The target was a DUF2384 domain-containing protein from Rhodocyclales.

Target sequence: MTTTTSPLVSKPGSPRAARAKAGTACFMIDSVPISRADPEQRIEILRSGFPADIVTELASSMRWSRDHALAVFRVKRSTAMRKIKTKARLATDESERILSVIDLIEQVQCMVERSGDPSGFDAAAWLAQWLERANPALAGKCPADYLDTNEGIGIVRRLLAQMESGAYA

Starting minibinder: MSLREKVIEAYKKAVETQDKEEILRAEELYWKFLEENKGELGEERREELIEEQVKILREAKRKGKKMSLYMRLAFPEVNQLA

Predicted structure:
């Protein structure tokens, strides 16, 4: 983590914060956010794999180092660097983990939009911090520990929904 | 005033006002504290801060205050424990 900027605050005039708030461009397909693409488009992305440089762009949005993002998505550094250089694509399983994180970012963004005042909120940066912190509802484990399975991702989605509703346990 | 004291004072004001600007300022101080006290060496200091915040939140809830989404997102550990 290379920044101390609060994920809830985009400082006026901050280039990183402004790009992050506007910056889901790397997560687009045909000018539509991937999170809102129809199921067939999402399946094709997974079968083809994301372009490998998506790791760099997602890491930037989440204010992660590239190495940290590679660890989260379980992509070997040498493989990732080669694929980025040759404009190759990631494997399906690597792409599924990336798509799941993109979907979580959109879930948080939608929650804040529903609350009535999304201005200045950076969903990717907030999620990045939250994923890595010990969580009392998970007996002190981090939500990031659950991203390796569909069942774990479901748990994380439910936790986020509980935060919006205020209905814990 | 120490960073810990600044975090607690800002948190109290954010709880009292529920104002977006106050919440954002409180969260910035909180993150700065967490970063300065990261790792195992800082774990006790982080836990002690959060315990104090939980006491403040429980008192506010007893008086009928409801926490906005921004408060819940800014201090997720505190809100989950209270």
């Amino acid at each position: 983590m290379t920044t101390t900027t609060s994920p809830l605050v985009s400082k006026p005039g901050s280039p990183r914060a402004a790009r992050a708030k506007a910056g889901t461009a790397c997560f687009m397909i045909d000018s539509v956010p991937i999170s809102r693409a129809d199921p067939e488009q999402r399946i094709e992305i997974l079968r083809s794999g994301f372009p490998a440089d998506i790791v760099t762009e997602l890491a930037s949005s989440m204010r992660w180092s590239r190495d940290h993002a590679l660890a989260v998505f379980r992509v070997k550094r040498s493989t990732a660097m080669r694929k980025i250089k040759t404009k190759a694509r990631l494997a399906t399983d690597e792409s599924e983990r990336i798509l799941s994180v993109i979907d979580l970012i959109e879930q948080v963004q939608c929650m804040v939009e529903r609350s009535g005042d999304p201005s200045g909120f950076d969903a990717a940066a907030w999620l990045a911090q939250w994923l890595e912190r010990a969580n009392p509802a998970l007996a002190g484990k981090c939500p990031a520990d659950y991203l390796d399975t569909n069942e774990g991702i479901g748990i994380v989605r439910r936790l986020l929904a509980q935060m919006e509703s205020g209905a814990y346990a | 005033m120490s960073l810990r004291e600044k975090v607690i004072e800002a948190y109290k004001k954010a709880v009292e006002t529920q104002d977006k600007e106050e919440i954002l300022r409180a969260e910035e101080l909180y993150w700065k504290f967490l970063e300065e006290n990261k790792g195992e060496l800082g774990e006790e200091r982080r836990e002690e801060l959060i315990e104090e915040q939980v006491k403040i939140l429980r008192e506010a809830k007893r008086k009928g205050k409801k926490m906005s989404l921004y408060m819940r997102l800014a201090f997720p550990e505190v809100n989950q424990l209270a």

Every structure and change in binding described here was computed, not measured.

The first round changed binder Met71, a helix 4 residue with no lasting target contact, to Asn. The mutation was predicted to improve binding, and this design became the reference, the base for further mutations. Asn71 also stayed clear of the target, but binder Asn79 now lay against target Tyr168, so the benefit may have been indirect.

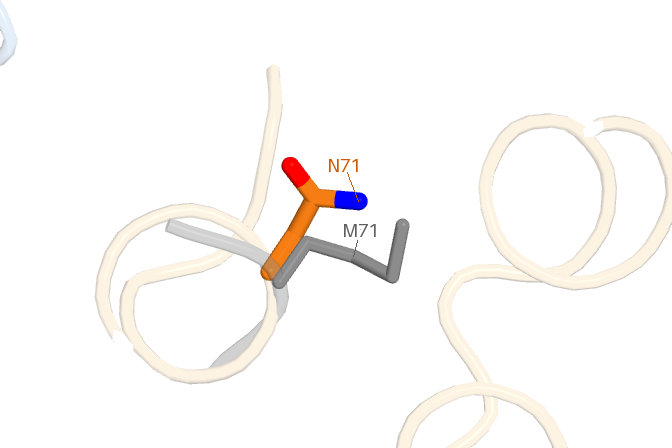
Met71 to Asn, with the old side chain gray and the new one orange; target residues, blue in other close-ups, are too distant to appear. Only one of the repeated predictions is pictured each time, with dashes for its possible hydrogen bonds; only those that persist from model to model count as bonds in the text.

Round two mutated Lys20 to Asn in binder helix 2, where the lysine formed a salt bridge with target Asp117 and a hydrogen bond to the Ser119 backbone. The variant scored below the reference and was dropped. Asn20 found no steady partner, and binder Asn79 left target Tyr168. A shorter, neutral side chain probably could not replace the charge pair.

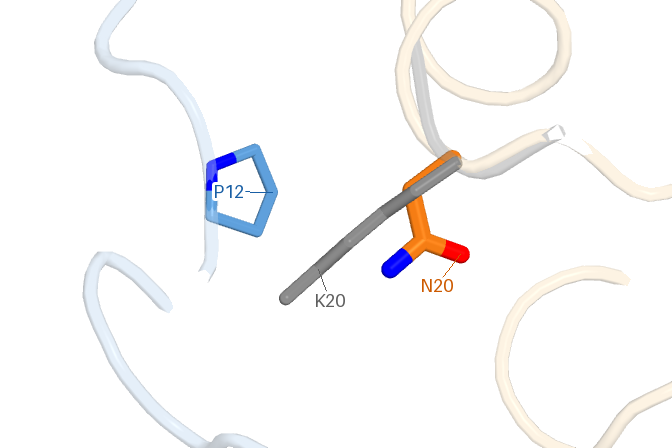
Lys20 to Asn near target Pro12, with the earlier binder overlaid on the new pose.

Next came Ile23 to Val, at a helix 2 position without regular target contact. Predicted binding was essentially unchanged, and Ile23 stayed. Valine did not engage the target either, suggesting that the lost carbon mattered little.

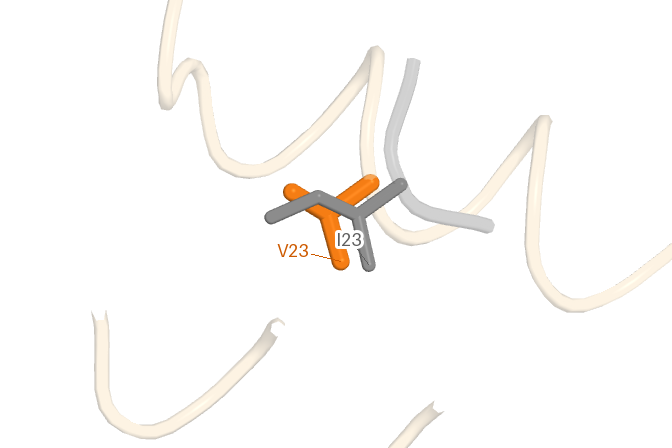
Ile23 to Val, with no target residue in range.

Round four combined Tyr70 to Phe with Glu77 to Leu. Binder Tyr70 rested on target Val112 and Phe121 and hydrogen-bonded to the Asp117 backbone, while Glu77 made a salt bridge with target Arg133 and touched Pro136. The pair was expected to reduce affinity and was not kept. Phe70 touched only Asp117 and Leu77 only Pro136. Binder Pro76 lost Arg133, although binder Leu24 reached target Leu8 and Val9, and binder Glu27 bonded to target Ser6. Losing the hydroxyl, the charge or both could explain the result.

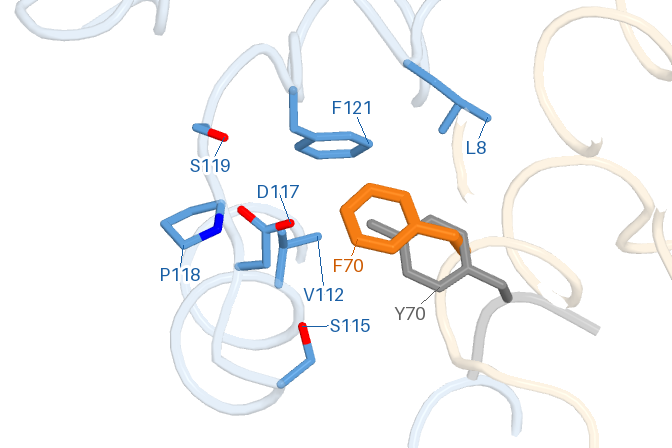
Tyr70 to Phe among target Val112, Asp117 and Phe121.

In round five, Gln80 to Ile replaced a helix 5 residue that hydrogen-bonded to target Asn135 and leaned on Tyr168. This design scored above the reference and took its place. Ile80 gave up the hydrogen bond but nestled against target Pro136, Ala137 and Tyr168. That largely nonpolar patch apparently suited a branched hydrocarbon better than an amide.

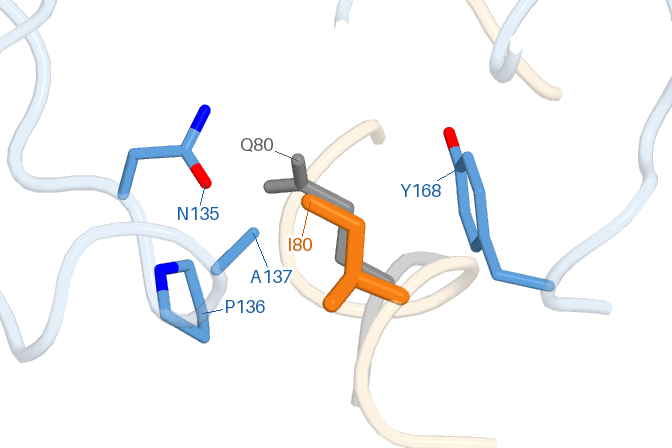
Gln80 to Ile beside target Asn135, Pro136, Ala137 and Tyr168, with the earlier binder overlaid on the new pose.

Round six tried Arg72 to Val. From binder helix 4, the arginine hydrogen-bonded to the backbone of target Met163 and Glu164 and touched Gly166. The mutation was predicted to impair binding and was set aside. The binder shifted, placing Val72 against target Met163 and Ala167. Binder Leu69 and Pro76 picked up contacts, while Ile80 lost target Tyr168. The new packing seemingly did not repay the hydrogen bonds, which a valine side chain cannot make.

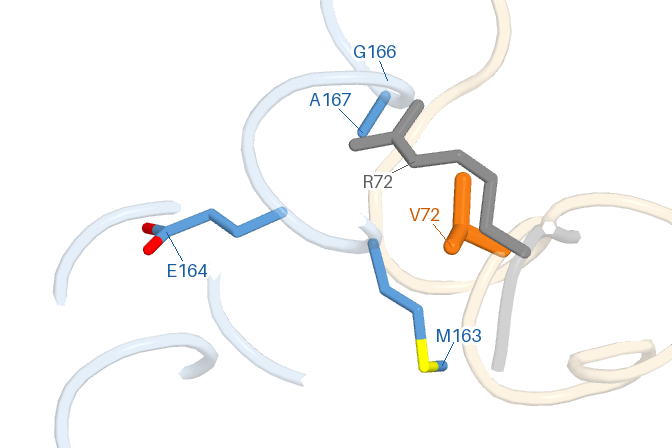
Arg72 to Val with target Met163, Glu164, Gly166 and Ala167.

Round seven changed binder Ile80, then touching target Pro136, Ala137 and Tyr168, to Ala. The result scored below the reference, so isoleucine remained. Ala80 reached only Pro136, implying that the patch rewarded size as well as nonpolar character.

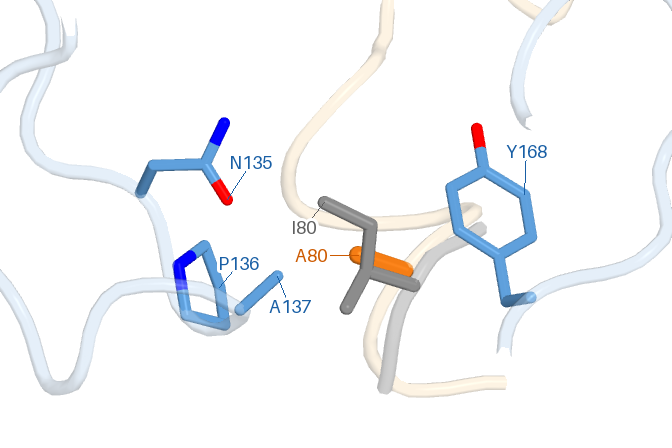
Ile80 to Ala facing target Pro136, Ala137 and Tyr168.

Round eight applied Lys20 to Asn to the newer reference, in which the lysine lay against target Asp117, paired with its charge and bonded to the Ser119 backbone. It was expected to reduce affinity sharply and was discarded. Asn20 managed a hydrogen bond to Asp117, but the pose moved and binder Tyr70 no longer packed against that residue. Both tests of this mutation pointed to a need for lysine's charge or reach.

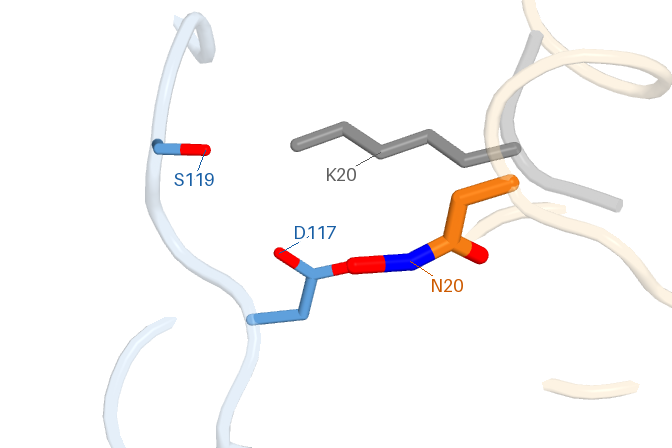
Lys20 to Asn beside target Asp117 and Ser119.

Round nine paired Arg72 to Leu with Glu77 to Asp. The arginine held the backbone of target Met163 and Glu164, and the glutamate engaged target Arg133 and Pro136. The design scored far below the reference and went no further. It could not be placed reliably on the target, leaving no new contacts to interpret. Removing hydrogen-bond donors while shortening the acid may have loosened two anchors at once.

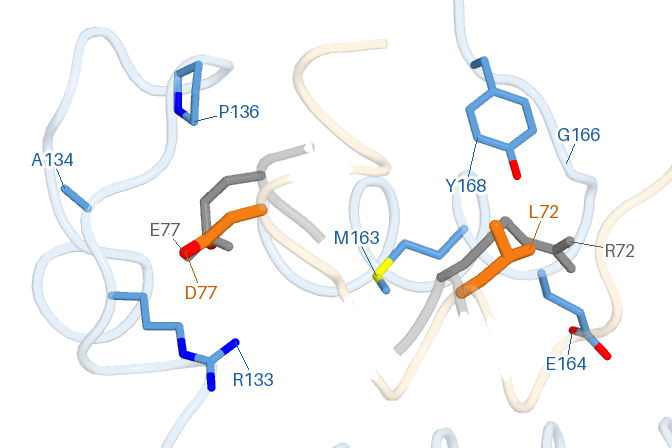
Arg72 to Leu and Glu77 to Asp, with target Arg133, Pro136, Met163 and Glu164.

In round ten, Leu69 to Phe altered a helix 4 residue seated on target Met111, Val112 and Ser115. This was predicted to impair binding severely, and leucine was retained. Phe69 kept those neighbors and added target Glu164, so the contacts alone did not explain the drop. The larger, rigid ring may have fitted poorly.

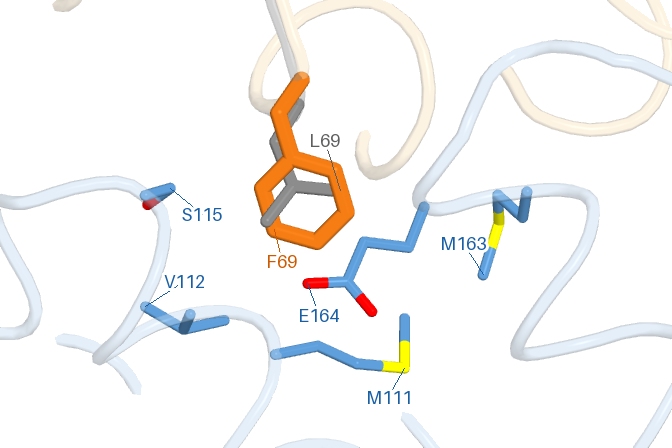
Leu69 to Phe against target Met111, Val112, Ser115 and Glu164.

Round eleven brought Lys20 to Tyr together with Tyr70 to Trp. Both original binder residues engaged target Asp117, with the lysine also bonding to Ser119 and the tyrosine covering Val112 and Phe121. The combination scored below the reference and was dropped. In a shifted pose, both new rings met target Pro118, and Trp70 kept the old packing partners, but binder Trp31 left target Gln129. The salt bridge and hydrogen bonds at both mutated positions vanished, a plausible cause that could not be assigned to either mutation alone.

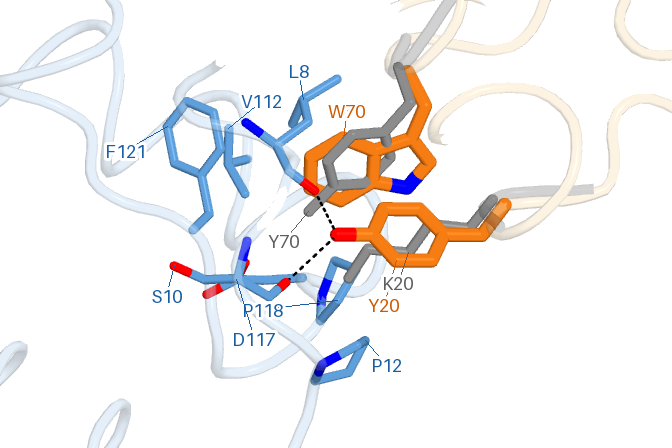
Lys20 to Tyr and Tyr70 to Trp around target Val112, Asp117, Pro118 and Phe121.

Round twelve changed Glu27 to Met in binder helix 2 and Lys55 to Glu in helix 3. Neither original residue had a persistent target contact. Together they were expected to enhance affinity greatly, and both entered the reference. Met27 only grazed target Trp126, and Glu55 stayed off the interface. Binder Trp31 moved its contact from target Arg133 to Trp126, and binder Leu34 met Arg133, while binder Tyr70 and Pro76 lost packing with Asp117 and Arg133, respectively. Replacing a charge near Trp126 with a nonpolar chain may have helped helix 2 settle, but neither mutation was tested alone.

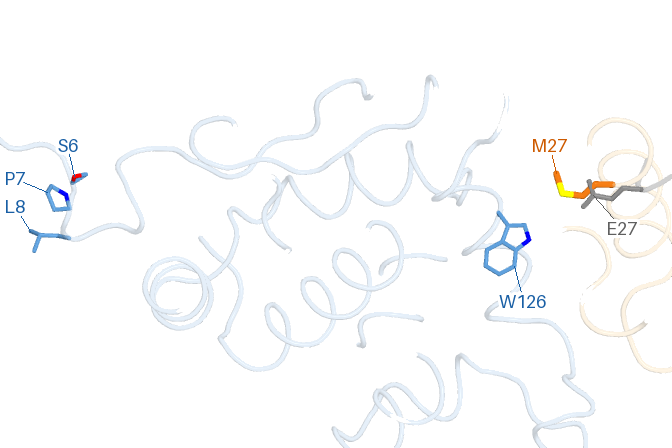
Glu27 to Met near target Ser6, Pro7, Leu8 and Trp126.

Round thirteen introduced Arg72 to His and Leu73 to Phe. Binder Arg72 bonded to the backbone of target Met163 and Glu164 and touched Gly166 and Tyr168. Leu73 sat on target Phe121 and Trp126, its own backbone hydrogen-bonded to the latter. The variant scored far below the reference and was not adopted. Phe73 kept those interactions and spread onto target Val108, Met111, Val112 and Met163, whereas His72 merely touched Gly166 and Ala167. The missing arginine bonds again offered a likely reason, though crowding by Phe73 may have contributed.

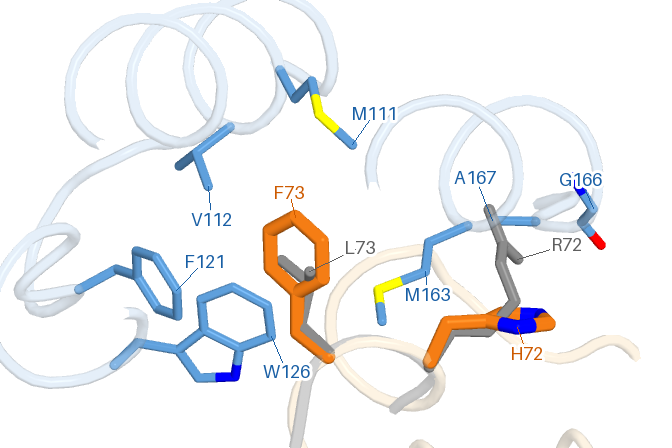
Arg72 to His and Leu73 to Phe among target Phe121, Trp126, Met163 and Gly166.

Round fourteen coupled Lys63 to Glu with Ile80 to Glu. Binder Lys63 had no steady partner on the target, and Ile80 by then contacted only target Pro136. The pair was predicted to impair binding strongly, so the reference stood. Glu63 made no lasting contact and Glu80 still met Pro136, but binder Glu77 and Leu81 lost that proline, while binder Trp31 gained target Ala125. A charge on the nonpolar patch was probably costly, although a role for Glu63 could not be excluded.

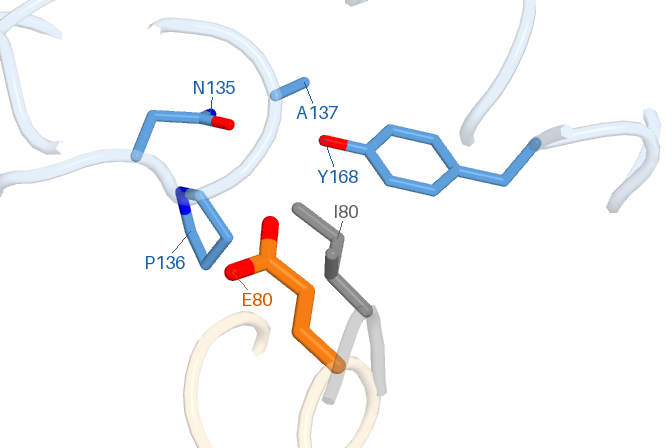
Ile80 to Glu beside target Asn135, Pro136, Ala137 and Tyr168.

Round fifteen changed Glu43 to Lys at a helix 3 position off the interface. It scored about level with the reference and was not carried forward. Lys43 likewise had no stable target contact, which may explain why reversing the charge did little.

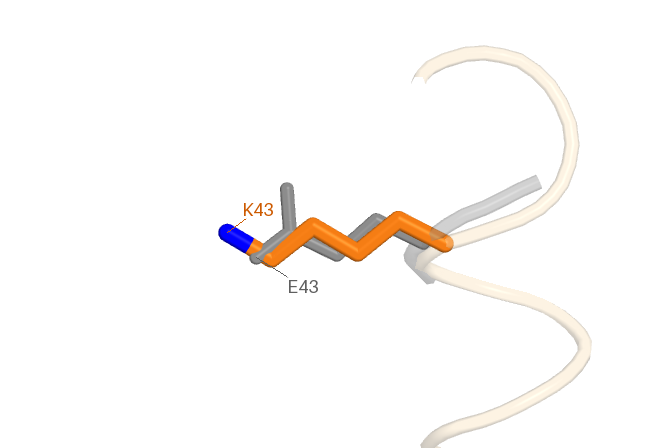
Glu43 to Lys, with no target residue near enough to show.

The best design was that of round twelve, carrying Glu27 to Met, Lys55 to Glu, Met71 to Asn and Gln80 to Ile. It scored far above the starting binder, with a confidently modelled interface.

Final sequence: MSLREKVIEAYKKAVETQDKEEILRAMELYWKFLEENKGELGEERREELIEEQVEILREAKRKGKKMSLYNRLAFPEVNILA

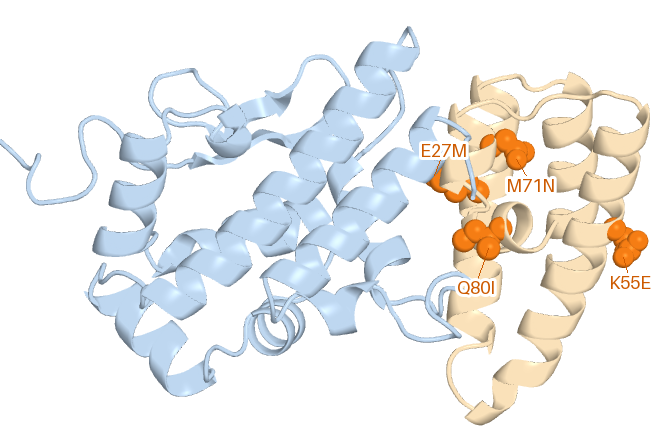
The final complex, with the target pale blue, the binder pale orange and the mutated side chains as orange spheres.

The predictions favored a binder with polar anchors around a nonpolar core. The anchors were Lys20 for the charge of target Asp117, Tyr70 for its backbone, Arg72 for the backbone of target Met163 and Glu164, and Glu77 for target Arg133, though Tyr70 and Glu77 were only changed alongside other residues. The core placed binder Leu69 on target Met111 and Val112, Leu73 on Phe121 and Trp126, Trp31 on Trp126, and Pro76 on Trp130. A sizeable nonpolar residue was preferred at binder position 80, beside target Pro136, and Asn71 and the Met27 and Glu55 pair helped despite little direct contact. The predictions disfavored trading polar anchors for extra packing, putting an aromatic ring at 69 and shrinking residue 80. On the evidence of paired mutations only, they also argued against Phe at 73 and an acid at 80.